The binder, a nanobody, covers a patch of a Nudix hydrolase domain-containing protein from Ammoniphilus. There a helix bearing both charged and hydrophobic side chains lies beside a strand and neighbouring loops.

Target sequence: MAEKIVQENPDQHIYLTFSPDLFSERPDHVLVIPIYEGKLLFTCHSERGWELPGGKIEPGETASQATIRETWEETGATILAPKQIGEYRVESNEQVGFIKAIYLAKVVSIGPRPKGFETDDAALFGLDINTNQPQFSPYMKDIVFASIQKKLGTEIQLPT

Starting nanobody: QVQLVESGGGLVQPRGSLRLSCAASGFISEIILMSWYRQAPGKEREMVSTIGIASGRTNYSDSVKGRFTISRDNAKNTVYLHMNSLKPEDTAVYYCNALLVGANPWGQGTQVTVSS

Structure prediction before any mutation:
Amino acid sequence: MAEKIVQENPDQHIYLTFSPDLFSERPDHVLVIPIYEGKLLFTCHSERGWELPGGKIEPGETASQATIRETWEETGATILAPKQIGEYRVESNEQVGFIKAIYLAKVVSIGPRPKGFETDDAALFGLDINTNQPQFSPYMKDIVFASIQKKLGTEIQLPT
Amino acid sequence: QVQLVESGGGLVQPRGSLRLSCAASGFISEIILMSWYRQAPGKEREMVSTIGIASGRTNYSDSVKGRFTISRDNAKNTVYLHMNSLKPEDTAVYYCNALLVGANPWGQGTQVTVSS
Repeated sequence: MAEKIVQENPDQHIYLTFSPDLFSERPDHVLVIPIYEGKLLFTCHSERGWELPGGKIEPGETASQATIRETWEETGATILAPKQIGEYRVESNEQVGFIKAIYLAKVVSIGPRPKGFETDDAALFGLDINTNQPQFSPYMKDIVFASIQKKLGTEIQLPT
Repeated sequence: QVQLVESGGGLVQPRGSLRLSCAASGFISEIILMSWYRQAPGKEREMVSTIGIASGRTNYSDSVKGRFTISRDNAKNTVYLHMNSLKPEDTAVYYCNALLVGANPWGQGTQVTVSS
């Protein structure tokens, strides 16, 4: 099912798809949906607040490898079976946006979070968490996260 | 299964140097990142340095920046920790750690002692 979702905003445009046919071959970043016992694993960014793990794919690294690395760096969790389920891009009027691949993954264990990275904490939240609260990152308050929540609730088999 | 074997620990004088090695064996193609940690008596285990296997990107704790260097030899599946300007505070058991798909194994550790 090929869908392109655009959120109108004076400063930003969001292009989102959950259709594999539309996925880019060379995404720039990953956004990770780590599932542990039916819950979402979030990280607490020091400046932005609670959000899903993610970050830049480094030179020589695949998107799957970046997914595993970013999740561990930001939460201490070890994951299995990362699978791309979506992709999005956020563009401003003057900037071409980075392509962000959305990965679903099973958390197999949560160890101590490594210190020295940009996040302060990690925690589990229900799949239906209301992220419109002040402690949540702005990135969890746009159509991308809302669309992810809808997909997880209805169309995507969660890893057990 | 990945096994990690540390070596190179020992007794060293202050301001001296030492090189630790961590040799990885087994299903090593799945290793994403390798790290050095250390644990001093009575303290929690702390991260010292990391290296991304594909990217080569390194990170260091503030306590070792400028003195320690992590490096890798891909042909030998080994990472090194080059420790310079050693201080008594660096005395600890040093552990190697690897991040894989679905696993995060530790080595057995190697003792580093900086005499006073």

Nothing here is measured in a lab: the structures and the effect of every substitution are computed predictions. All substitutions are in the nanobody, and numbering runs sequentially along each chain, without an antibody scheme.

## Isoleucine in CDR3

What does G102I do to the starting design?

It causes a large predicted loss. G102 makes a backbone-to-backbone hydrogen bond with I79 on the target's strand, whereas the mutant has no reliable placement on the target. Glycine may allow a close approach or a backbone shape that isoleucine cannot.

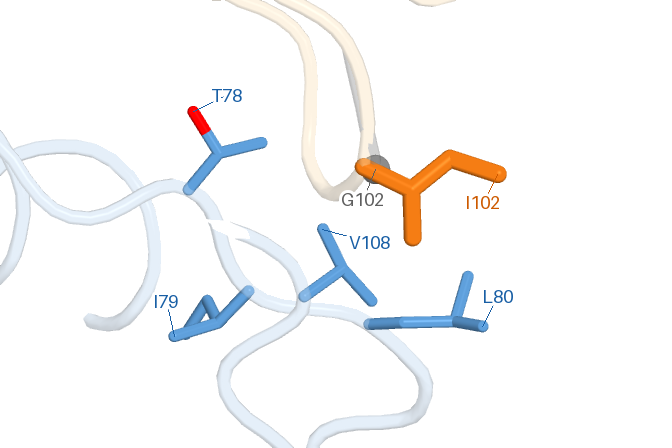
G102I on the earlier pose near target T78, I79, L80 and V108, with the old residue gray, the new one orange and the target blue. Only one of the repeated predictions is pictured each time, with dashes for its possible hydrogen bonds; some don't hold up in repeat predictions, and the text doesn't count them.

## Two CDR3 positions

How do L99D and N104S fare together?

The predicted loss is large. In the starting design, L99 rests against target I68 and W72, and N104 hydrogen-bonds to W72. The mutant's contacts cannot be trusted. Burying a charge against those hydrophobic side chains is probably costly, though N104S may contribute.

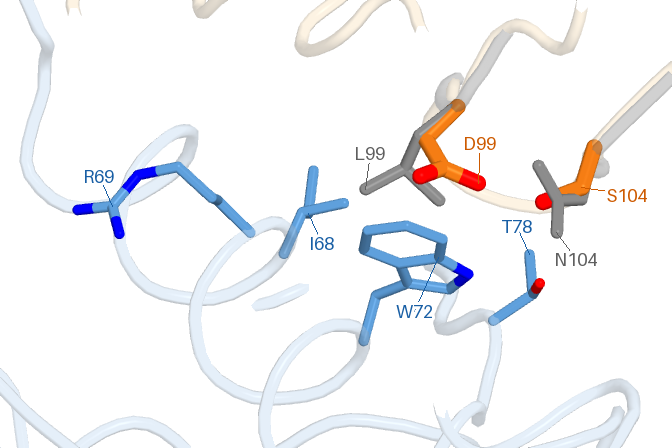
L99D and N104S on the earlier pose, with target I68, R69, W72 and T78.

## Glutamine and phenylalanine

What follows from R57Q in CDR2 with L99F?

A large predicted loss follows, with no dependable pose. Glutamine cannot keep R57's salt bridge to target E58, and phenylalanine may be too bulky for leucine's place against target I68 and W72. Either could be responsible.

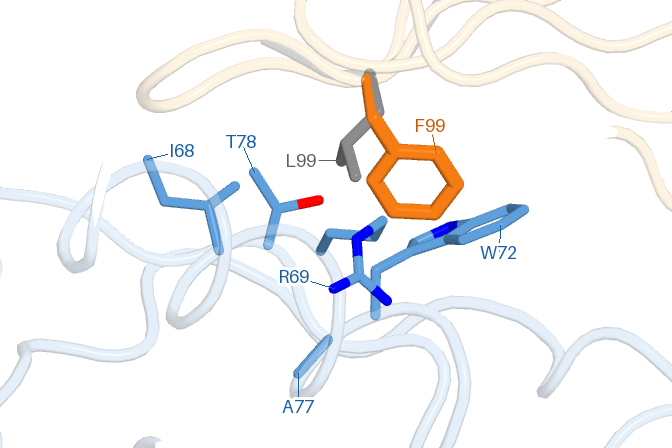
L99F on the earlier pose, with target I68, R69, W72 and T78.

## Alanine and arginine

What happens with S55A in CDR2 plus G102R?

This mutant takes a large predicted loss and finds no convincing placement. S55 normally touches target E58, and alanine lacks its hydroxyl. Arginine puts a long side chain where glycine meets target I79, which may be enough, given G102I.

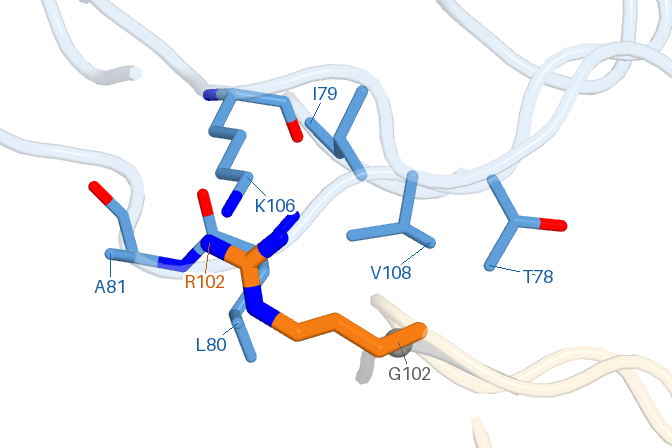
G102R on the earlier pose, with target T78, I79, L80 and A81.

## Valine and aspartate

How does I32V in CDR1 combine with V101D in CDR3?

The pair gives a predicted gain and becomes the best design so far. V32 keeps isoleucine's contacts with target Q65 and I68 and adds R69. D101 still touches target I68 but trades packing against L80 for a hydrogen bond to the backbone of A81, a natural partner for a carboxylate. Elsewhere, binder A54 meets target E61, and binder N104 gives up its bond to target W72 and rests on T78. The two substitutions share the credit.

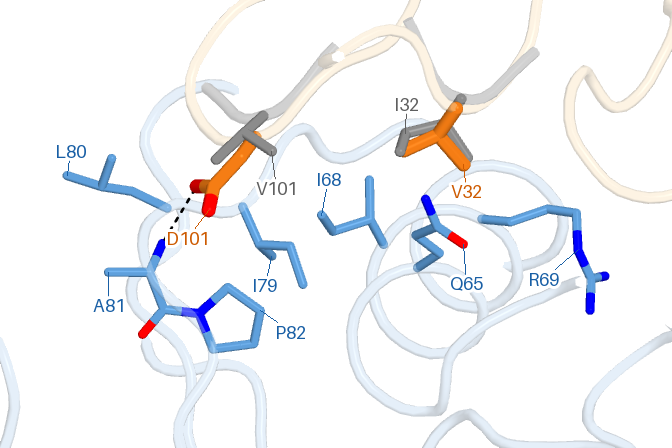
V101D and I32V with target Q65, I68, R69, L80 and A81.

## Positions 54 and 102

What do A54V and G102N do to this design?

They bring a large predicted loss. Binder position 54 shifts its contact from target E61 to G60. N102 keeps the backbone bond to target I79 and even adds contact with L80, so the contacts alone do not explain the result. Strain from replacing glycine is one possibility.

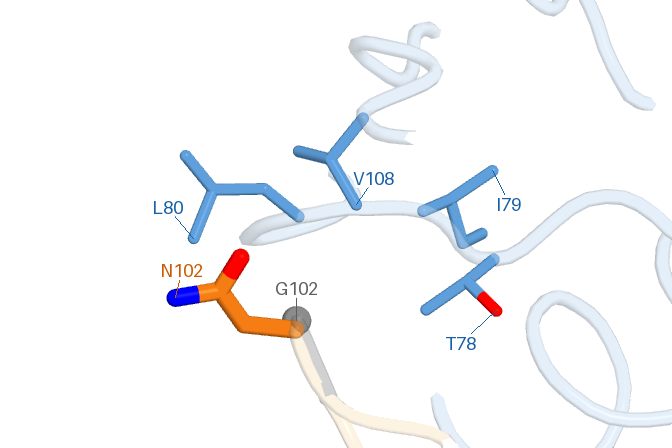
G102N with target T78, I79, L80 and V108.

## Arginine and tryptophan

What is the effect of S55R with L100W in CDR3?

The effect is a large predicted loss. In the best design so far, S55 hydrogen-bonds to target E58, while L100 only grazes target I68, T78 and I79. Both replacements are bigger and could crowd the interface, but the mutant's pose is too uncertain to show it.

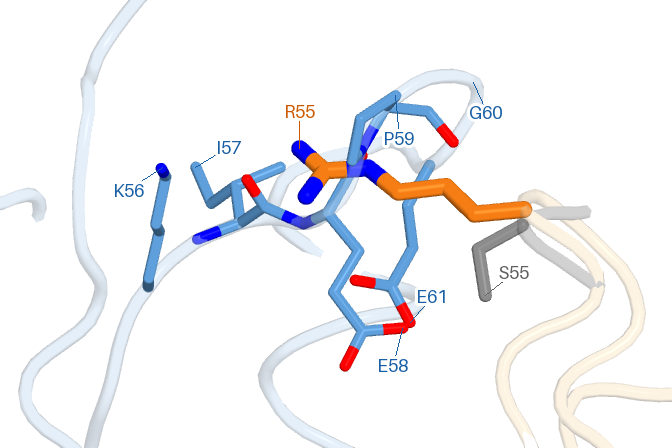
S55R on the earlier pose, with target E58, P59, G60 and E61.

## Positions 32 and 57

How does the design respond to V32F and R57Q?

It suffers a large predicted loss. F32 touches target Q65 and I68 but no longer R69. Q57 stays against target E58 without the salt bridge. Binder M47 gains contact with target F117, while binder A54 and S55 lose their packing on target E61 and E58. Both the ring's bulk and the missing charge may matter.

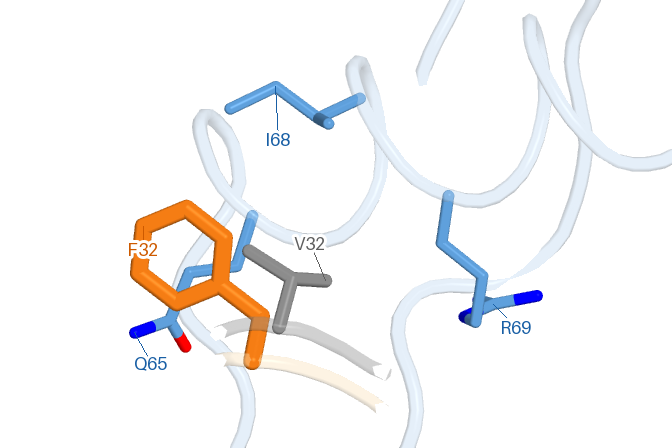
V32F with target Q65, I68 and R69.

## Leucine in CDR2

What does S55L do alone?

It produces a large predicted loss. Serine packs against target E58 and hydrogen-bonds to it, whereas leucine has no donor in its side chain and lies against target P59 instead. That hydrophobic contact seems a poor exchange for a small polar group beside a glutamate.

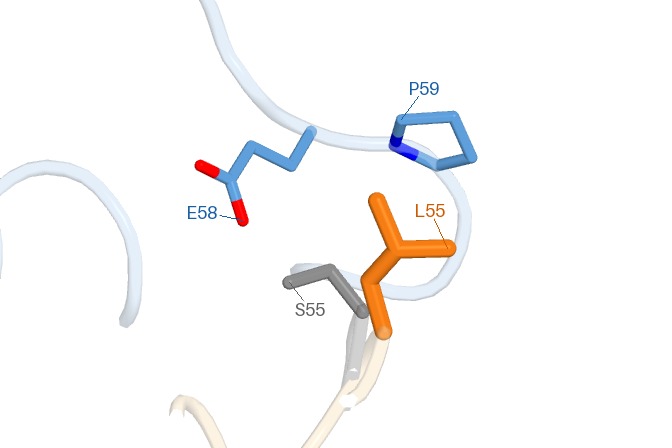
S55L with target E58 and P59.

## Serine and tryptophan

What comes of L100S together with G102W?

The result is a large predicted loss, with no trustworthy pose. Serine shrinks a side chain that only brushes the target, while tryptophan adds great bulk at the backbone bond to target I79. The other mutants at 102 make G102W the likelier cause, although it is not isolated here.

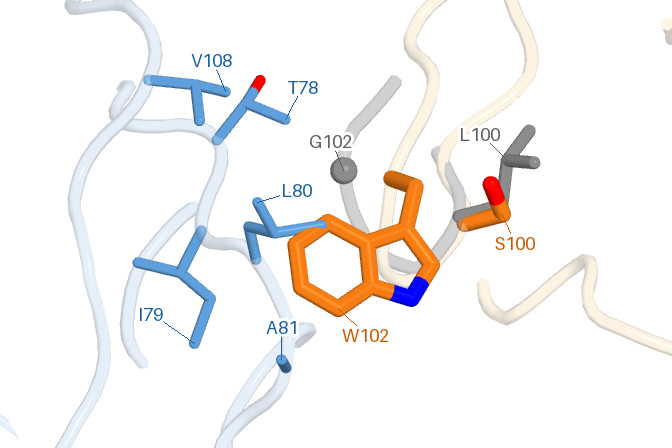
G102W and L100S on the earlier pose, with target T78, I79, L80 and A81.

## Positions 33 and 50

How do L33I in CDR1 and T50S in CDR2 turn out?

Together they cause a large predicted loss. L33 lies against target R69 and W72, and T50 also touches W72; the mutant cannot be placed reliably. Moving leucine's branch and removing threonine's methyl may spoil a close fit around the tryptophan ring.

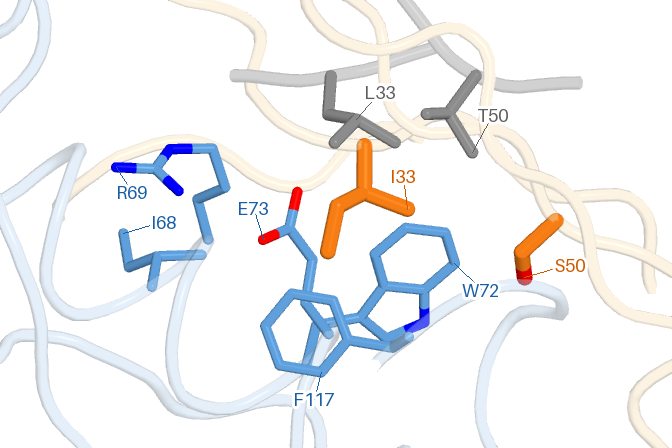
L33I and T50S with target I68, R69, W72 and E73.

## Lysine in CDR2

What does R57K change?

The prediction is essentially unchanged, and R57 stays. Lysine keeps the salt bridge to target E58. It loses arginine's packing there but also its unfavorable closeness to positive target R69, and binder S55 loses its hydrogen bond to E58. Set beside the R57Q mutants, this suggests that the positive charge matters most.

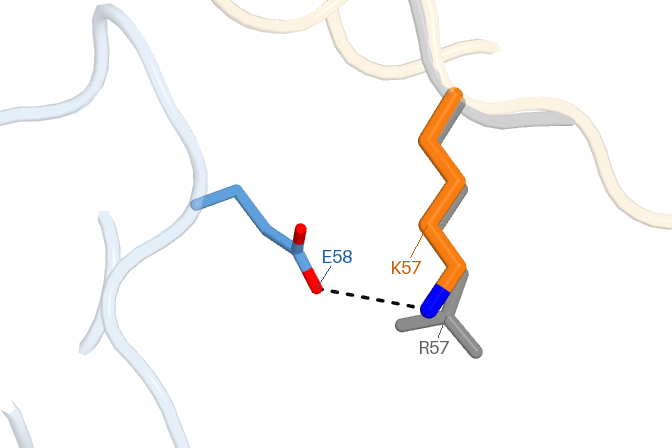
R57K with target E58.

## Arginine at 55

What does S55R do without L100W?

A large predicted loss appears here too. In place of serine's hydrogen bond to target E58, R55 forms salt bridges with target E58 and E73, but it lies near target R69 and the nanobody sits differently. The new bridges apparently cannot make up for the altered fit and nearby like charge.

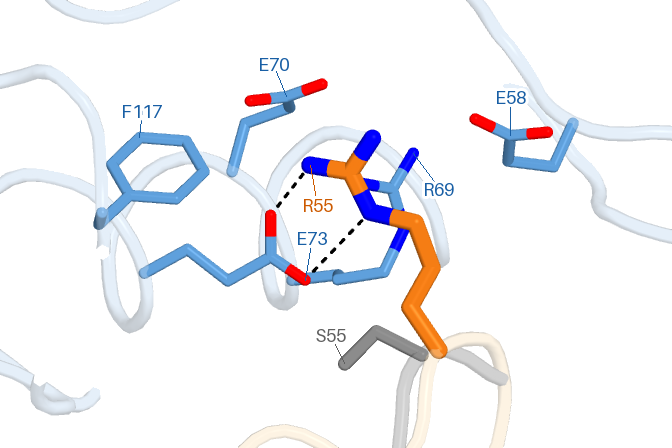
S55R with target E58, R69, E70 and E73, the old binder laid onto the new pose.

## Valine in CDR2

How does G52V fare?

It yields a predicted gain and is carried forward. G52 makes no consistent contact with the target, while valine packs against target R69, plausibly filling a gap along the arginine's hydrocarbon stem. Binder A54 also gains contact with target G60, and binder R57 adds a salt bridge to target E73.

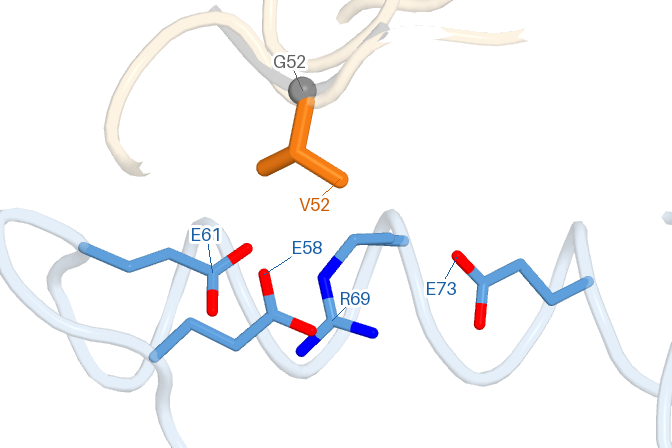
G52V with target E58, E61, R69 and E73.

## Positions 100 and 104

What happens when L100I and N104R are added?

There is a predicted gain, and both are kept. I100, like leucine, only skims target I68, T78 and I79. R104 retains asparagine's contact with target T78 and reaches W72, whose aromatic ring suits a long, positive side chain. Binder N59 also gains a hydrogen bond to the backbone of target K115. The contacts point toward N104R, but neither substitution is tested alone.

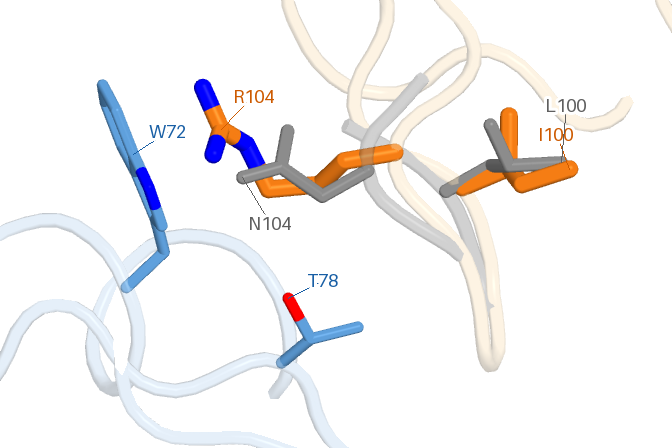
N104R and L100I with target W72 and T78.

## What this target wants

The best design overall carries I32V, G52V, L100I, V101D and N104R. Its modelled interface is confident, and it shows a large predicted gain over the start.

Final nanobody: QVQLVESGGGLVQPRGSLRLSCAASGFISEIVLMSWYRQAPGKEREMVSTIVIASGRTNYSDSVKGRFTISRDNAKNTVYLHMNSLKPEDTAVYYCNALIDGARPWGQGTQVTVSS

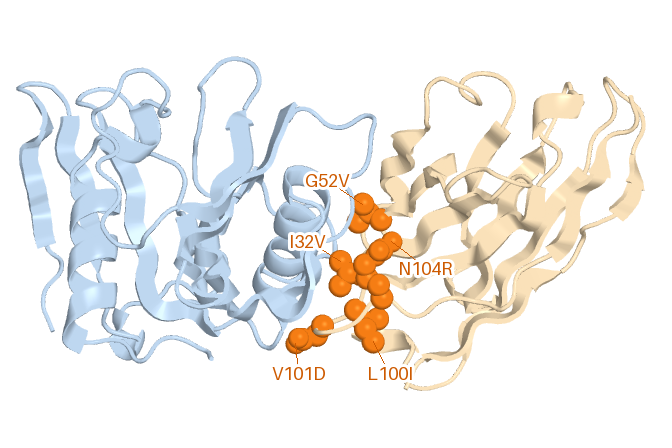
The final complex, with the target pale blue, the binder pale orange and side chains that differ from the start as orange spheres.

On the target's helix, the predictions favor closely fitting, modest side chains: binder V32 against Q65, I68 and R69, V52 against R69, L99 against I68 and W72, and L33 and T50 against W72. Binder R104 reaches that ring too. Mutants with phenylalanine at 32 or 99, aspartate at 99, or L33I with T50S all show predicted losses, though each carries two substitutions.

At target E58 and E73, the predictions favor a small hydrogen-bond donor at binder 55 and a positive charge at 57. Leucine and arginine at 55 are best avoided, even when arginine offers new salt bridges.

Along the target's strand and the adjoining loop, they favor backbone hydrogen bonds, from binder G102 to I79 and from binder D101 to A81. Every mutant that replaces G102 has a large predicted loss, so that position is best left without a side chain.